User: The target is a carbonic anhydrase/acetyltransferase isoleucine patch superfamily-like protein from Pseudomonadota.

Target sequence: MNKPVVVLGAGGHASVLVESLKQQNRQILALIAPQCCGSRLVFDGIPVWKDDTPLLAFSPENIELVNGIGSLPGSSLRATLFSHYRQAGYRFMTVISARAYVSEYAVLAEGVQVMAGAIIQTGAQVGDNTIINSGAIIEHDCSIGAHCHIAPGAVLSGSVKMANNVHVGTGASVIQSIVIGDSAVIGAGATVTSPIAAEHTQYVAKGTLSTNRCKGK

Starting binder: GEEERARLTADLEELRLLILLLIRDPKAKEELWEEALEEVGGFRPLTEAEIQKYIEKAQRIAEAERQ

A model of the two together, with the target as the first chain:
Amino acid sequence: MNKPVVVLGAGGHASVLVESLKQQNRQILALIAPQCCGSRLVFDGIPVWKDDTPLLAFSPENIELVNGIGSLPGSSLRATLFSHYRQAGYRFMTVISARAYVSEYAVLAEGVQVMAGAIIQTGAQVGDNTIINSGAIIEHDCSIGAHCHIAPGAVLSGSVKMANNVHVGTGASVIQSIVIGDSAVIGAGATVTSPIAAEHTQYVAKGTLSTNRCKGK
Amino acid sequence: GEEERARLTADLEELRLLILLLIRDPKAKEELWEEALEEVGGFRPLTEAEIQKYIEKAQRIAEAERQ
């Protein structure tokens, strides 16, 4: 029997998770959000709680939480909420999109989120609360720590070893066997070909902007 | 511009949720939230340092509440 679920947050990341939960016919008791800015159709029929007081009506072992907070580079918001509720006795559901491929030989820890189009190959290990976002590729034997975000379309080649709290930006690529230290940030579109020390950021050169002034000449 | 205002709104919404869920005292929640709003009075995204600052303040308040 699948436990009912409570989702923390009601923003864009939460909406993607709610869609996956609905596709899996999971019972969603509520979203917790102080106020919803705008209406999202995917939330139709789901109660919104203004805080976590209604959780007190449930024994922690009888429900699961889903961390609907998205990842902000360099932020510990998502990790802080995860730890807070774990210390209170709750557990976080690992959510895997029906449109993701996850090898039966991969190991996913608690509260991992694998979005549509993501691929996680044999031998990969993914730590607590980590997001493997839409279309991201985790090749064979990668080791990814807790509270990481592998942003949409990012690619980790084989045997990449990544510590905790790492952000890999949209469309970034990491070559085989690279080691990435705790709290590192990899910018969108970056290509990583050397190890990245803890708390370091690899940037990509800023693109050029100009107006779209076409006069028909 | 509009993109910066949209990003600012998203950052603030997630920070507000963290403050709401970590802190039990309604007055402490409101005071910390109002402090964060004043910091962004220039309508800019929160920096990583600012976000971390408010997380740490919220954690300290929550820790004091458990004592």

All structures and binding changes here are computed predictions, not measurements.

The first step mutates binder glutamine 52 to asparagine. Rate it as positive, negative, or null for affinity.

Expert: Gln52, in helix 3, has no assignable contacts because the starting binder cannot be placed reliably. The predicted effect is positive. Asn52 hydrogen-bonds to target Ser76 and the backbone of Gly74 and Ser76, so its shorter amide may help anchor the helix. This variant becomes the reference, the best design so far, on which the next step builds.

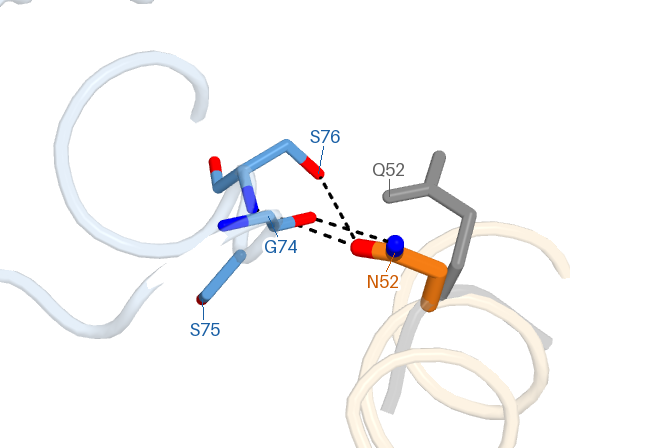
Glutamine 52 to asparagine near target Gly74, Ser75 and Ser76, with the old side chain gray, the new one orange and target residues blue. The close-ups each come from a single predicted structure, whose polar contacts are dashed; the text goes by what most predictions agree on, which may be fewer bonds.

User: Binder Ile51 touches target Leu77, and Ile55 touches Ser76, Leu77 and Thr80. Does mutating isoleucine 51 to glutamate and isoleucine 55 to lysine weaken binding, as my colleague thinks?

Expert: Yes, predicted binding is far weaker, with no reliable pose. Losing both hydrophobic side chains around target Leu77 may be too costly, though neither mutation can be blamed alone.

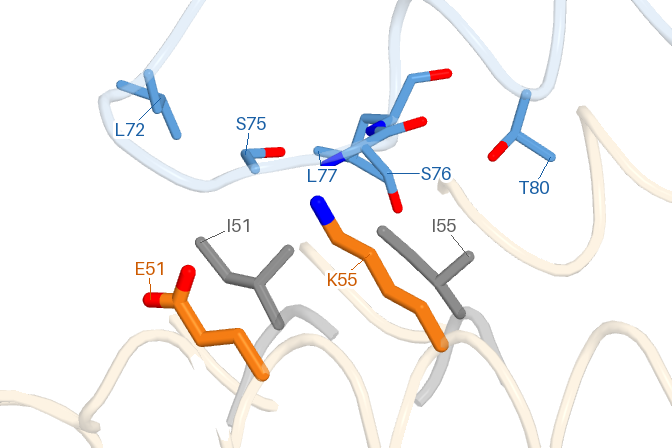
Isoleucine 51 to glutamate and isoleucine 55 to lysine, overlaid on the reference pose near target Ser76, Leu77 and Thr80.

User: In binder helix 1, Glu13 has no lasting contact, while Leu22 rests on target Thr80 and His84. Does binding get worse or better with glutamate 13 to phenylalanine and leucine 22 to isoleucine?

Expert: Much worse, the prediction says, and the placement becomes uncertain. Isoleucine branches closer to the backbone and may fit poorly against target His84, but Phe13 could also contribute.

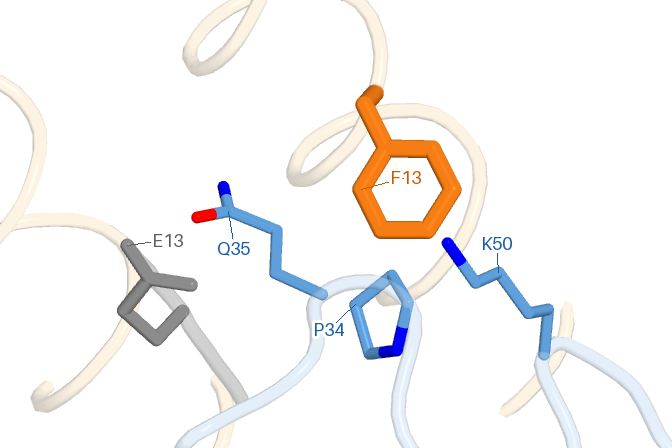
Glutamate 13 to phenylalanine, overlaid on the reference pose near target Pro34, Gln35 and Lys50.

User: Binder loop residue Arg24 forms a salt bridge with target Asp52, and binder Asn52 bonds to target Gly74 and Ser76. How do arginine 24 to lysine and asparagine 52 to histidine rate for affinity?

Expert: Negative, as modelled. No dependable pose emerges. Lysine keeps the charge and histidine can hydrogen-bond, so altered reach or geometry may be the problem.

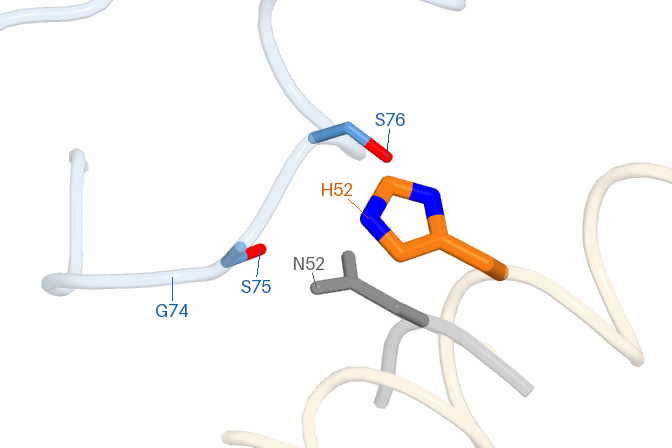
Asparagine 52 to histidine beside target Gly74, Ser75 and Ser76.

User: Binder Leu21 lies against target Asp51, Asp52, Leu81 and Tyr85, and binder Asn52 still bonds to Gly74 and Ser76. My colleague expects poorer binding from leucine 21 to arginine with asparagine 52 to aspartate. Do you agree?

Expert: Yes, computed binding falls sharply, leaving no trustworthy pose. Despite the nearby target aspartates, arginine may be too large for this partly hydrophobic site. The new aspartate also cannot donate hydrogen bonds as asparagine does.

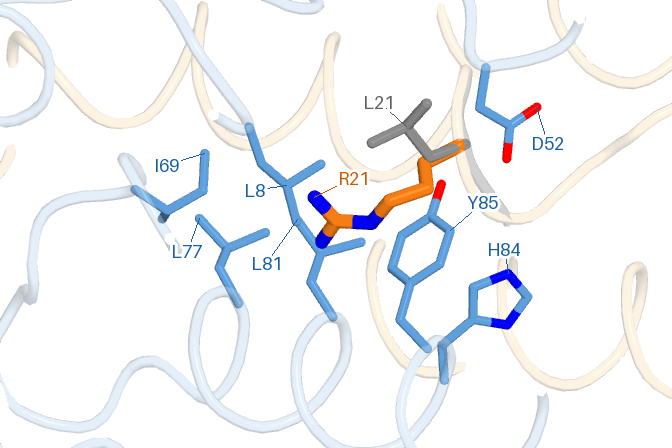
Leucine 21 to arginine, overlaid on the reference pose near target Asp52, Leu81 and Tyr85.

User: Binder Glu48 touches target Gly74, one helical turn from Asn52 and its hydrogen bonds. Is binding worse or better with glutamate 48 to proline and asparagine 52 to arginine?

Expert: Predicted binding is better, and this becomes the reference. Pro48 still meets target Gly74, while Arg52 has no stable partner, so the asparagine's bonds are dispensable here. Binder Ile51 gains target Ser75, and binder Gln59 loses Thr80. Proline may steady the early part of helix 3, but its effect is not isolated.

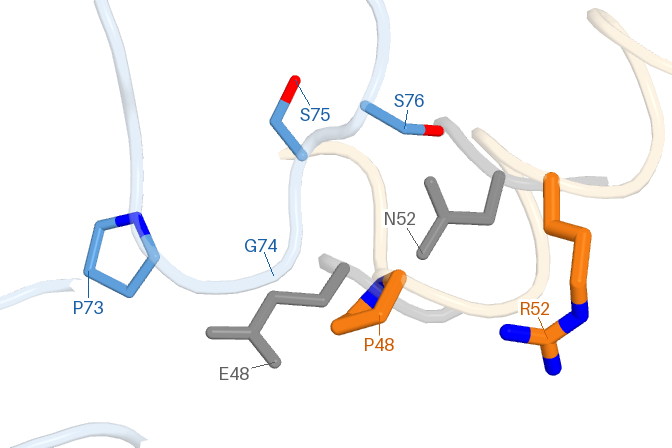
Glutamate 48 to proline and asparagine 52 to arginine beside target Pro73 through Ser76.

User: In binder helix 1, Asp11 contacts target Leu72, and Arg16 contacts Pro34. Rate aspartate 11 to isoleucine with arginine 16 to methionine.

Expert: Strongly negative, by prediction. Without a settled pose, contacts cannot explain why, but adding hydrophobic side chains beside nonpolar target residues is evidently not enough.

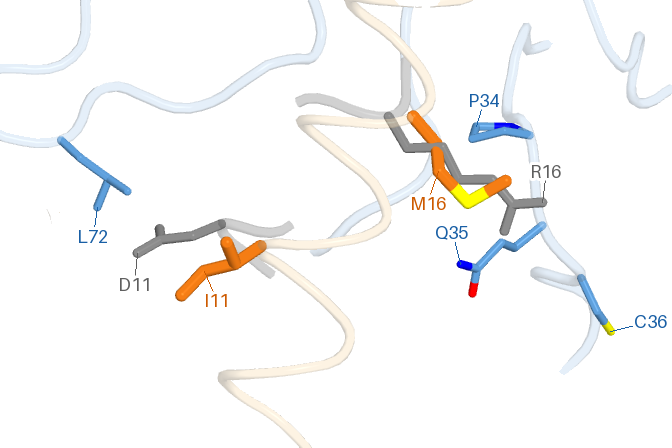
Aspartate 11 to isoleucine and arginine 16 to methionine near target Pro34, Gln35 and Leu72.

User: Binder Glu13 has no steady partner, and Pro48 sits on target Gly74. Is my colleague's expectation of weaker binding borne out for glutamate 13 to phenylalanine with proline 48 to tryptophan?

Expert: Yes, modelled binding is far weaker, and the binder cannot be placed confidently. Tryptophan may crowd the target loop, although Phe13 has now appeared in two poor variants.

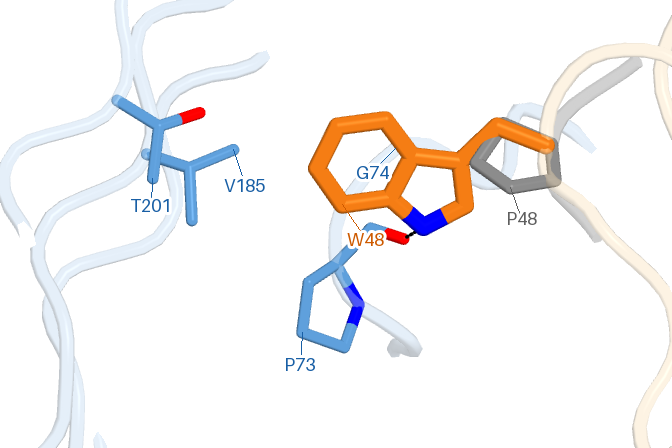
Proline 48 to tryptophan near target Pro73 and Gly74.

User: Binder Glu14 touches target Ile69 and hydrogen-bonds to the Gly70 backbone, while binder Ile55 meets Ser76, Leu77 and Thr80. Do glutamate 14 to lysine and isoleucine 55 to valine make binding worse or better?

Expert: Worse, according to the prediction. Lys14 lies against target Ile69 and Leu72 without the backbone bond, and Val55 keeps only Leu77 and Thr80. These losses probably outweigh the contacts that binder Leu22 and Gln59 gain with target Thr80.

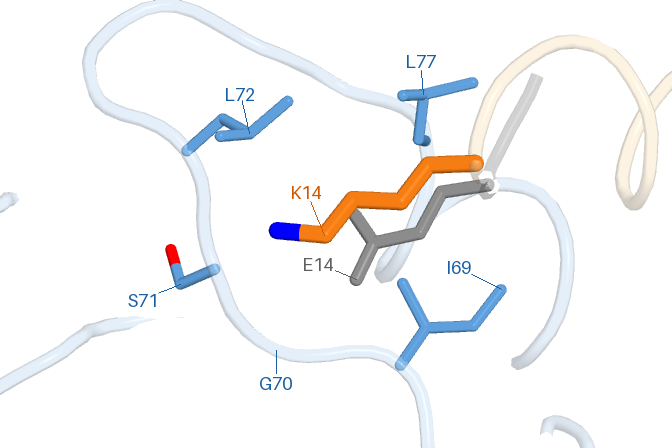
Glutamate 14 to lysine beside target Ile69, Gly70 and Leu72.

User: Binder Leu15 grazes target Leu77, and Leu22 rests on His84. Is leucine 15 to valine with leucine 22 to phenylalanine positive, negative, or null?

Expert: The expected effect is strongly negative, with no clear pose. The ring may crowd target His84, or valine may weaken helix 1.

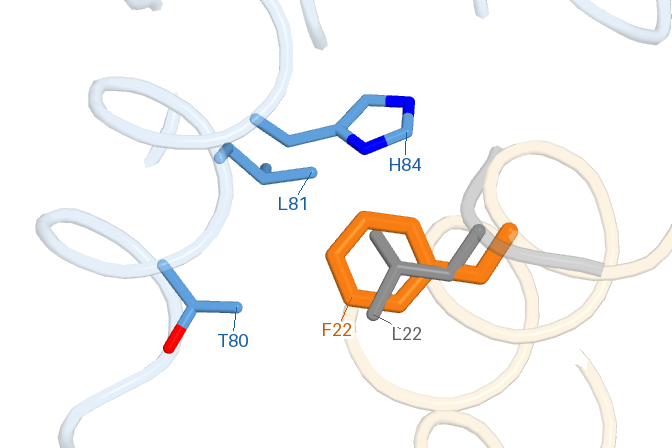
Leucine 22 to phenylalanine near target Thr80, Leu81 and His84.

User: Binder Leu20 touches target Pro34, and Ile51 touches Ser75 and Leu77. My colleague thinks leucine 20 to tyrosine with isoleucine 51 to glutamate binds more poorly than the reference. Is that true?

Expert: No, it is predicted to bind more strongly and becomes the reference. Tyr20 stays on target Pro34. Glu51 keeps its packing and adds hydrogen bonds to target Ser75, Ser76 and the Ser76 backbone, plausibly because a carboxylate suits these donors.

Binder Lys29 gains a salt bridge with target Asp51, and binder Leu21 reaches Ile32, while binder Pro48 and Ile55 lose Gly74 and Ser76, respectively. The earlier setback with Glu51 may therefore reflect the accompanying Lys55.

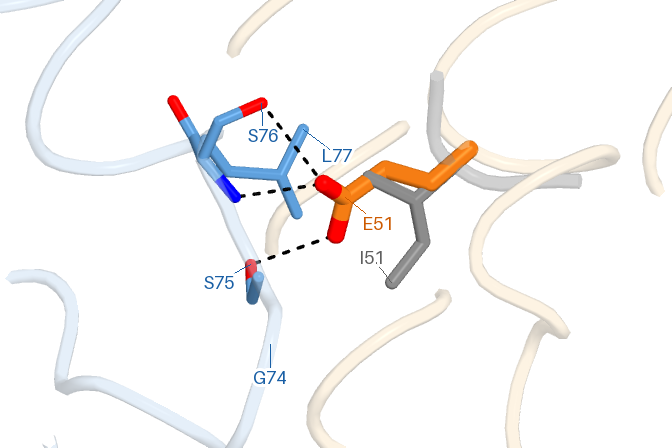
Isoleucine 51 to glutamate beside target Ser75, Ser76 and Leu77.

User: Binder Glu14 contacts target Ile69 and bonds to the Gly70 backbone, while binder Leu18 nestles against Leu77, Thr80 and Leu81. Which way does binding move with glutamate 14 to leucine and leucine 18 to phenylalanine?

Expert: It is predicted to worsen. Phe18 keeps the same partners, and Leu14 touches target Ile69 and Leu72. Binder Arg24 gains target Leu56, but binder Asp11, Arg16 and Leu17 lose Leu72, Pro34 and Ile32, respectively. As with Lys14, the missing backbone bond is a plausible cause.

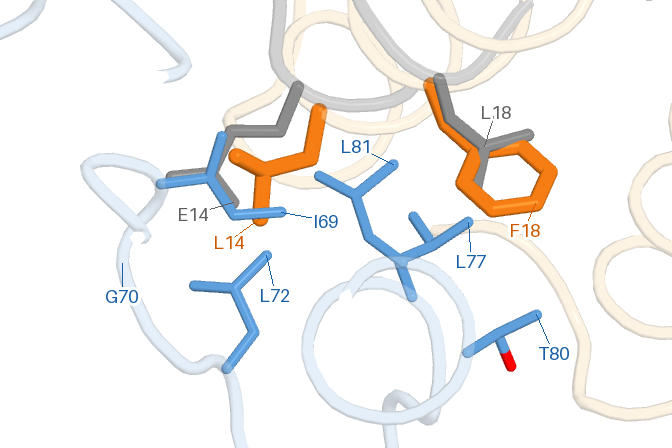
Glutamate 14 to leucine and leucine 18 to phenylalanine near target Ile69, Gly70, Leu77 and Leu81.

User: Binder Asp11 meets target Leu72, and Ile55 meets Leu77. Rate aspartate 11 to leucine with isoleucine 55 to leucine.

Expert: Strongly negative, as computed. Leu11 stays on target Leu72, but Leu55 trades Leu77 for Thr80, and binder Glu51 loses a hydrogen bond to Ser76. Isoleucine's shape may help seat helix 3, although a hydrophobic residue at position 11 also featured in an earlier large loss.

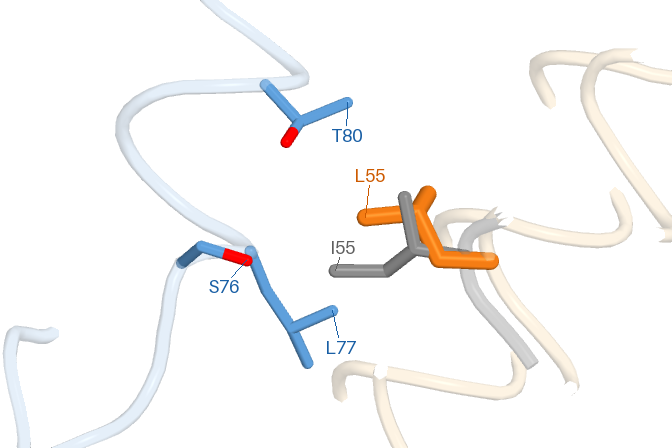
Isoleucine 55 to leucine beside target Ser76, Leu77 and Thr80.

User: Binder Leu21 contacts target Ile32, Asp52, Leu81 and Tyr85, while binder Glu51 bonds to Ser75 and Ser76 and touches Leu77. Do leucine 21 to phenylalanine and glutamate 51 to isoleucine weaken binding, as my colleague suspects?

Expert: Yes, greatly in the prediction, and the pose is unresolved. Isoleucine cannot bond to the serines, but earlier references accommodate it, which suggests that bulk at position 21 adds to the damage.

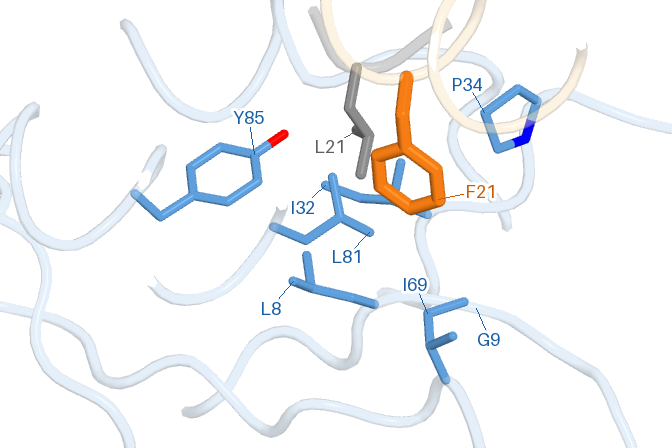
Leucine 21 to phenylalanine near target Ile32, Leu81 and Tyr85.

User: Binder Arg16 lies along target Pro34 and Gln35 and hydrogen-bonds to the latter. Is arginine 16 to serine worse or better?

Expert: Worse, as modelled. Ser16 touches only target Gln35, without the bond. Binder Trp33 gains Gln35, and binder Leu15 loses Leu77. Serine is probably too short to do both of arginine's jobs.

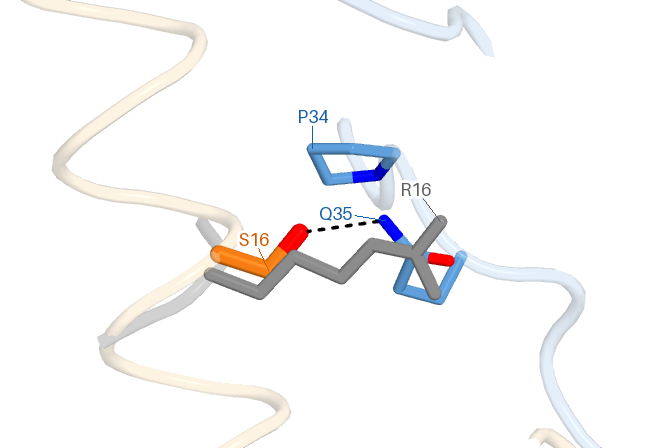
Arginine 16 to serine beside target Pro34 and Gln35.

User: Starting from those same Arg16 contacts, rate arginine 16 to glutamine.

Expert: Null, most likely, since predicted affinity is about the same. Gln16 preserves both the packing and the bond to target Gln35, suggesting that reach and polarity matter more than charge. The reference keeps Arg16.

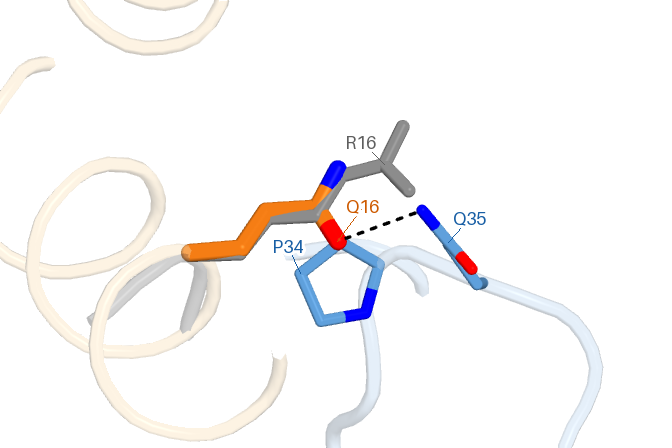
Arginine 16 to glutamine beside target Pro34 and Gln35.

User: Binder Leu17 touches target Ile32, Pro34 and Ile69, and binder Leu21 touches Ile32, Asp52, Leu81 and Tyr85. My colleague expects leucine 17 to valine with leucine 21 to valine to bind more poorly. What is your view?

Expert: Predicted binding is stronger, making this the reference. Val17 retains target Pro34 and Ile69, Val21 retains Asp52 and Tyr85, and binder Glu51 loses a bond to Ser76. Fewer contacts do not explain a gain, though smaller side chains might relieve crowding.

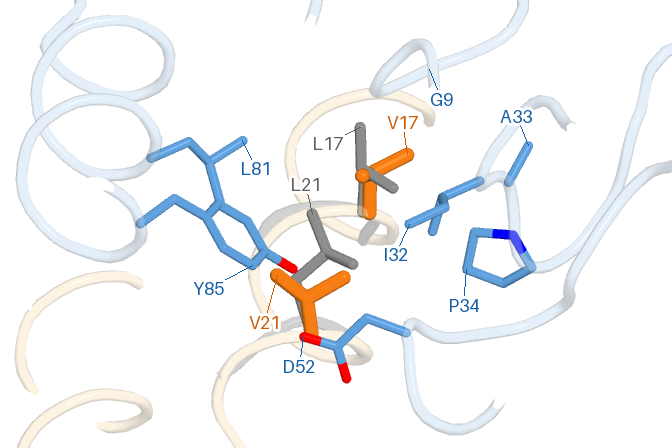
Leucine 17 to valine and leucine 21 to valine near target Ile32, Pro34, Asp52 and Tyr85.

User: Binder Asp11 now only brushes target Leu72, and Phe43, in a binder loop, has no persistent contact. Is binding worse or better with aspartate 11 to glutamine and phenylalanine 43 to glutamate?

Expert: Better, by prediction, and both mutations are kept. Gln11 settles against target Leu72, binder Ile55 regains Thr80, and Glu43 has no steady partner. Glutamine's longer reach may help, but the two effects cannot be separated.

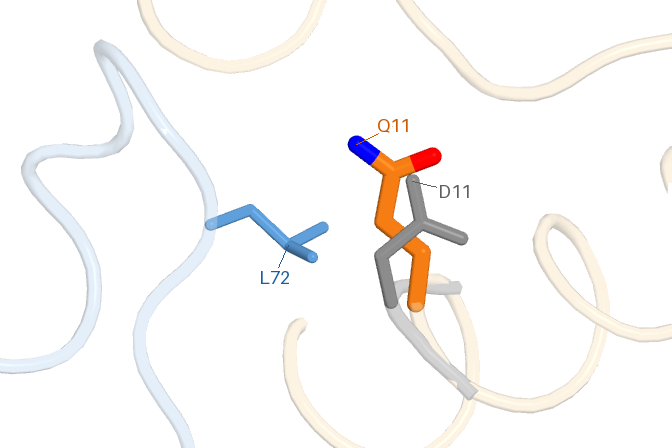
Aspartate 11 to glutamine beside target Leu72.

User: Which design is best overall, and what does this target want from a binder?

Expert: The latest reference is best, with a confidently modelled interface and far better predicted binding than the start. It carries Gln11, Val17, Tyr20, Val21, Glu43, Pro48, Glu51 and Arg52.

Its sequence: GEEERARLTAQLEELRVLIYVLIRDPKAKEELWEEALEEVGGERPLTPAEERKYIEKAQRIAEAERQ

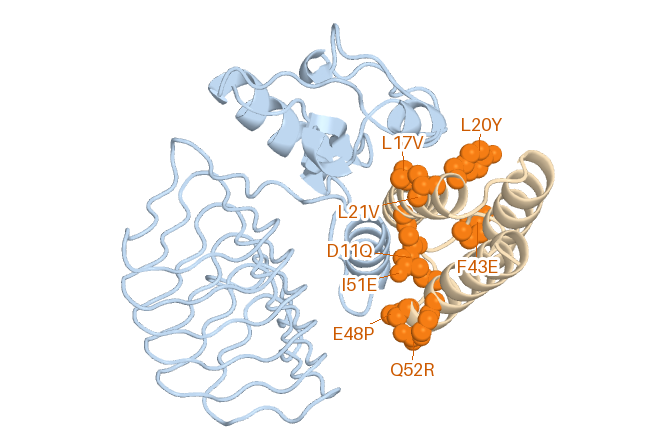
The whole final complex, with the target pale blue, the binder pale orange and side chains that differ from the start as orange spheres.

The predictions favor modestly sized hydrophobic residues along binder helix 1: Val17 against target Pro34 and Ile69, Leu18 against Leu77, Thr80 and Leu81, Val21 against Asp52 and Tyr85, and Leu22 against His84. Binder Gln11, Leu15 and Tyr20 extend the packing to target Leu72, Leu77 and Pro34, respectively.

Around these, they favor binder Glu14 bonding to the target Gly70 backbone, a long polar residue at position 16, and binder Arg24 and Lys29 pairing with target Asp52 and Asp51. In helix 3, they favor Pro48 on target Gly74, Glu51 bonding to Ser75, and Ile55 on Leu77 and Thr80.

They disfavor serine at binder position 16. Less certainly, because the evidence comes from paired mutations, they disfavor bulky replacements at 21, 22 and 48, hydrophobic residues at 11 and 13, and replacing Glu14 or Ile55.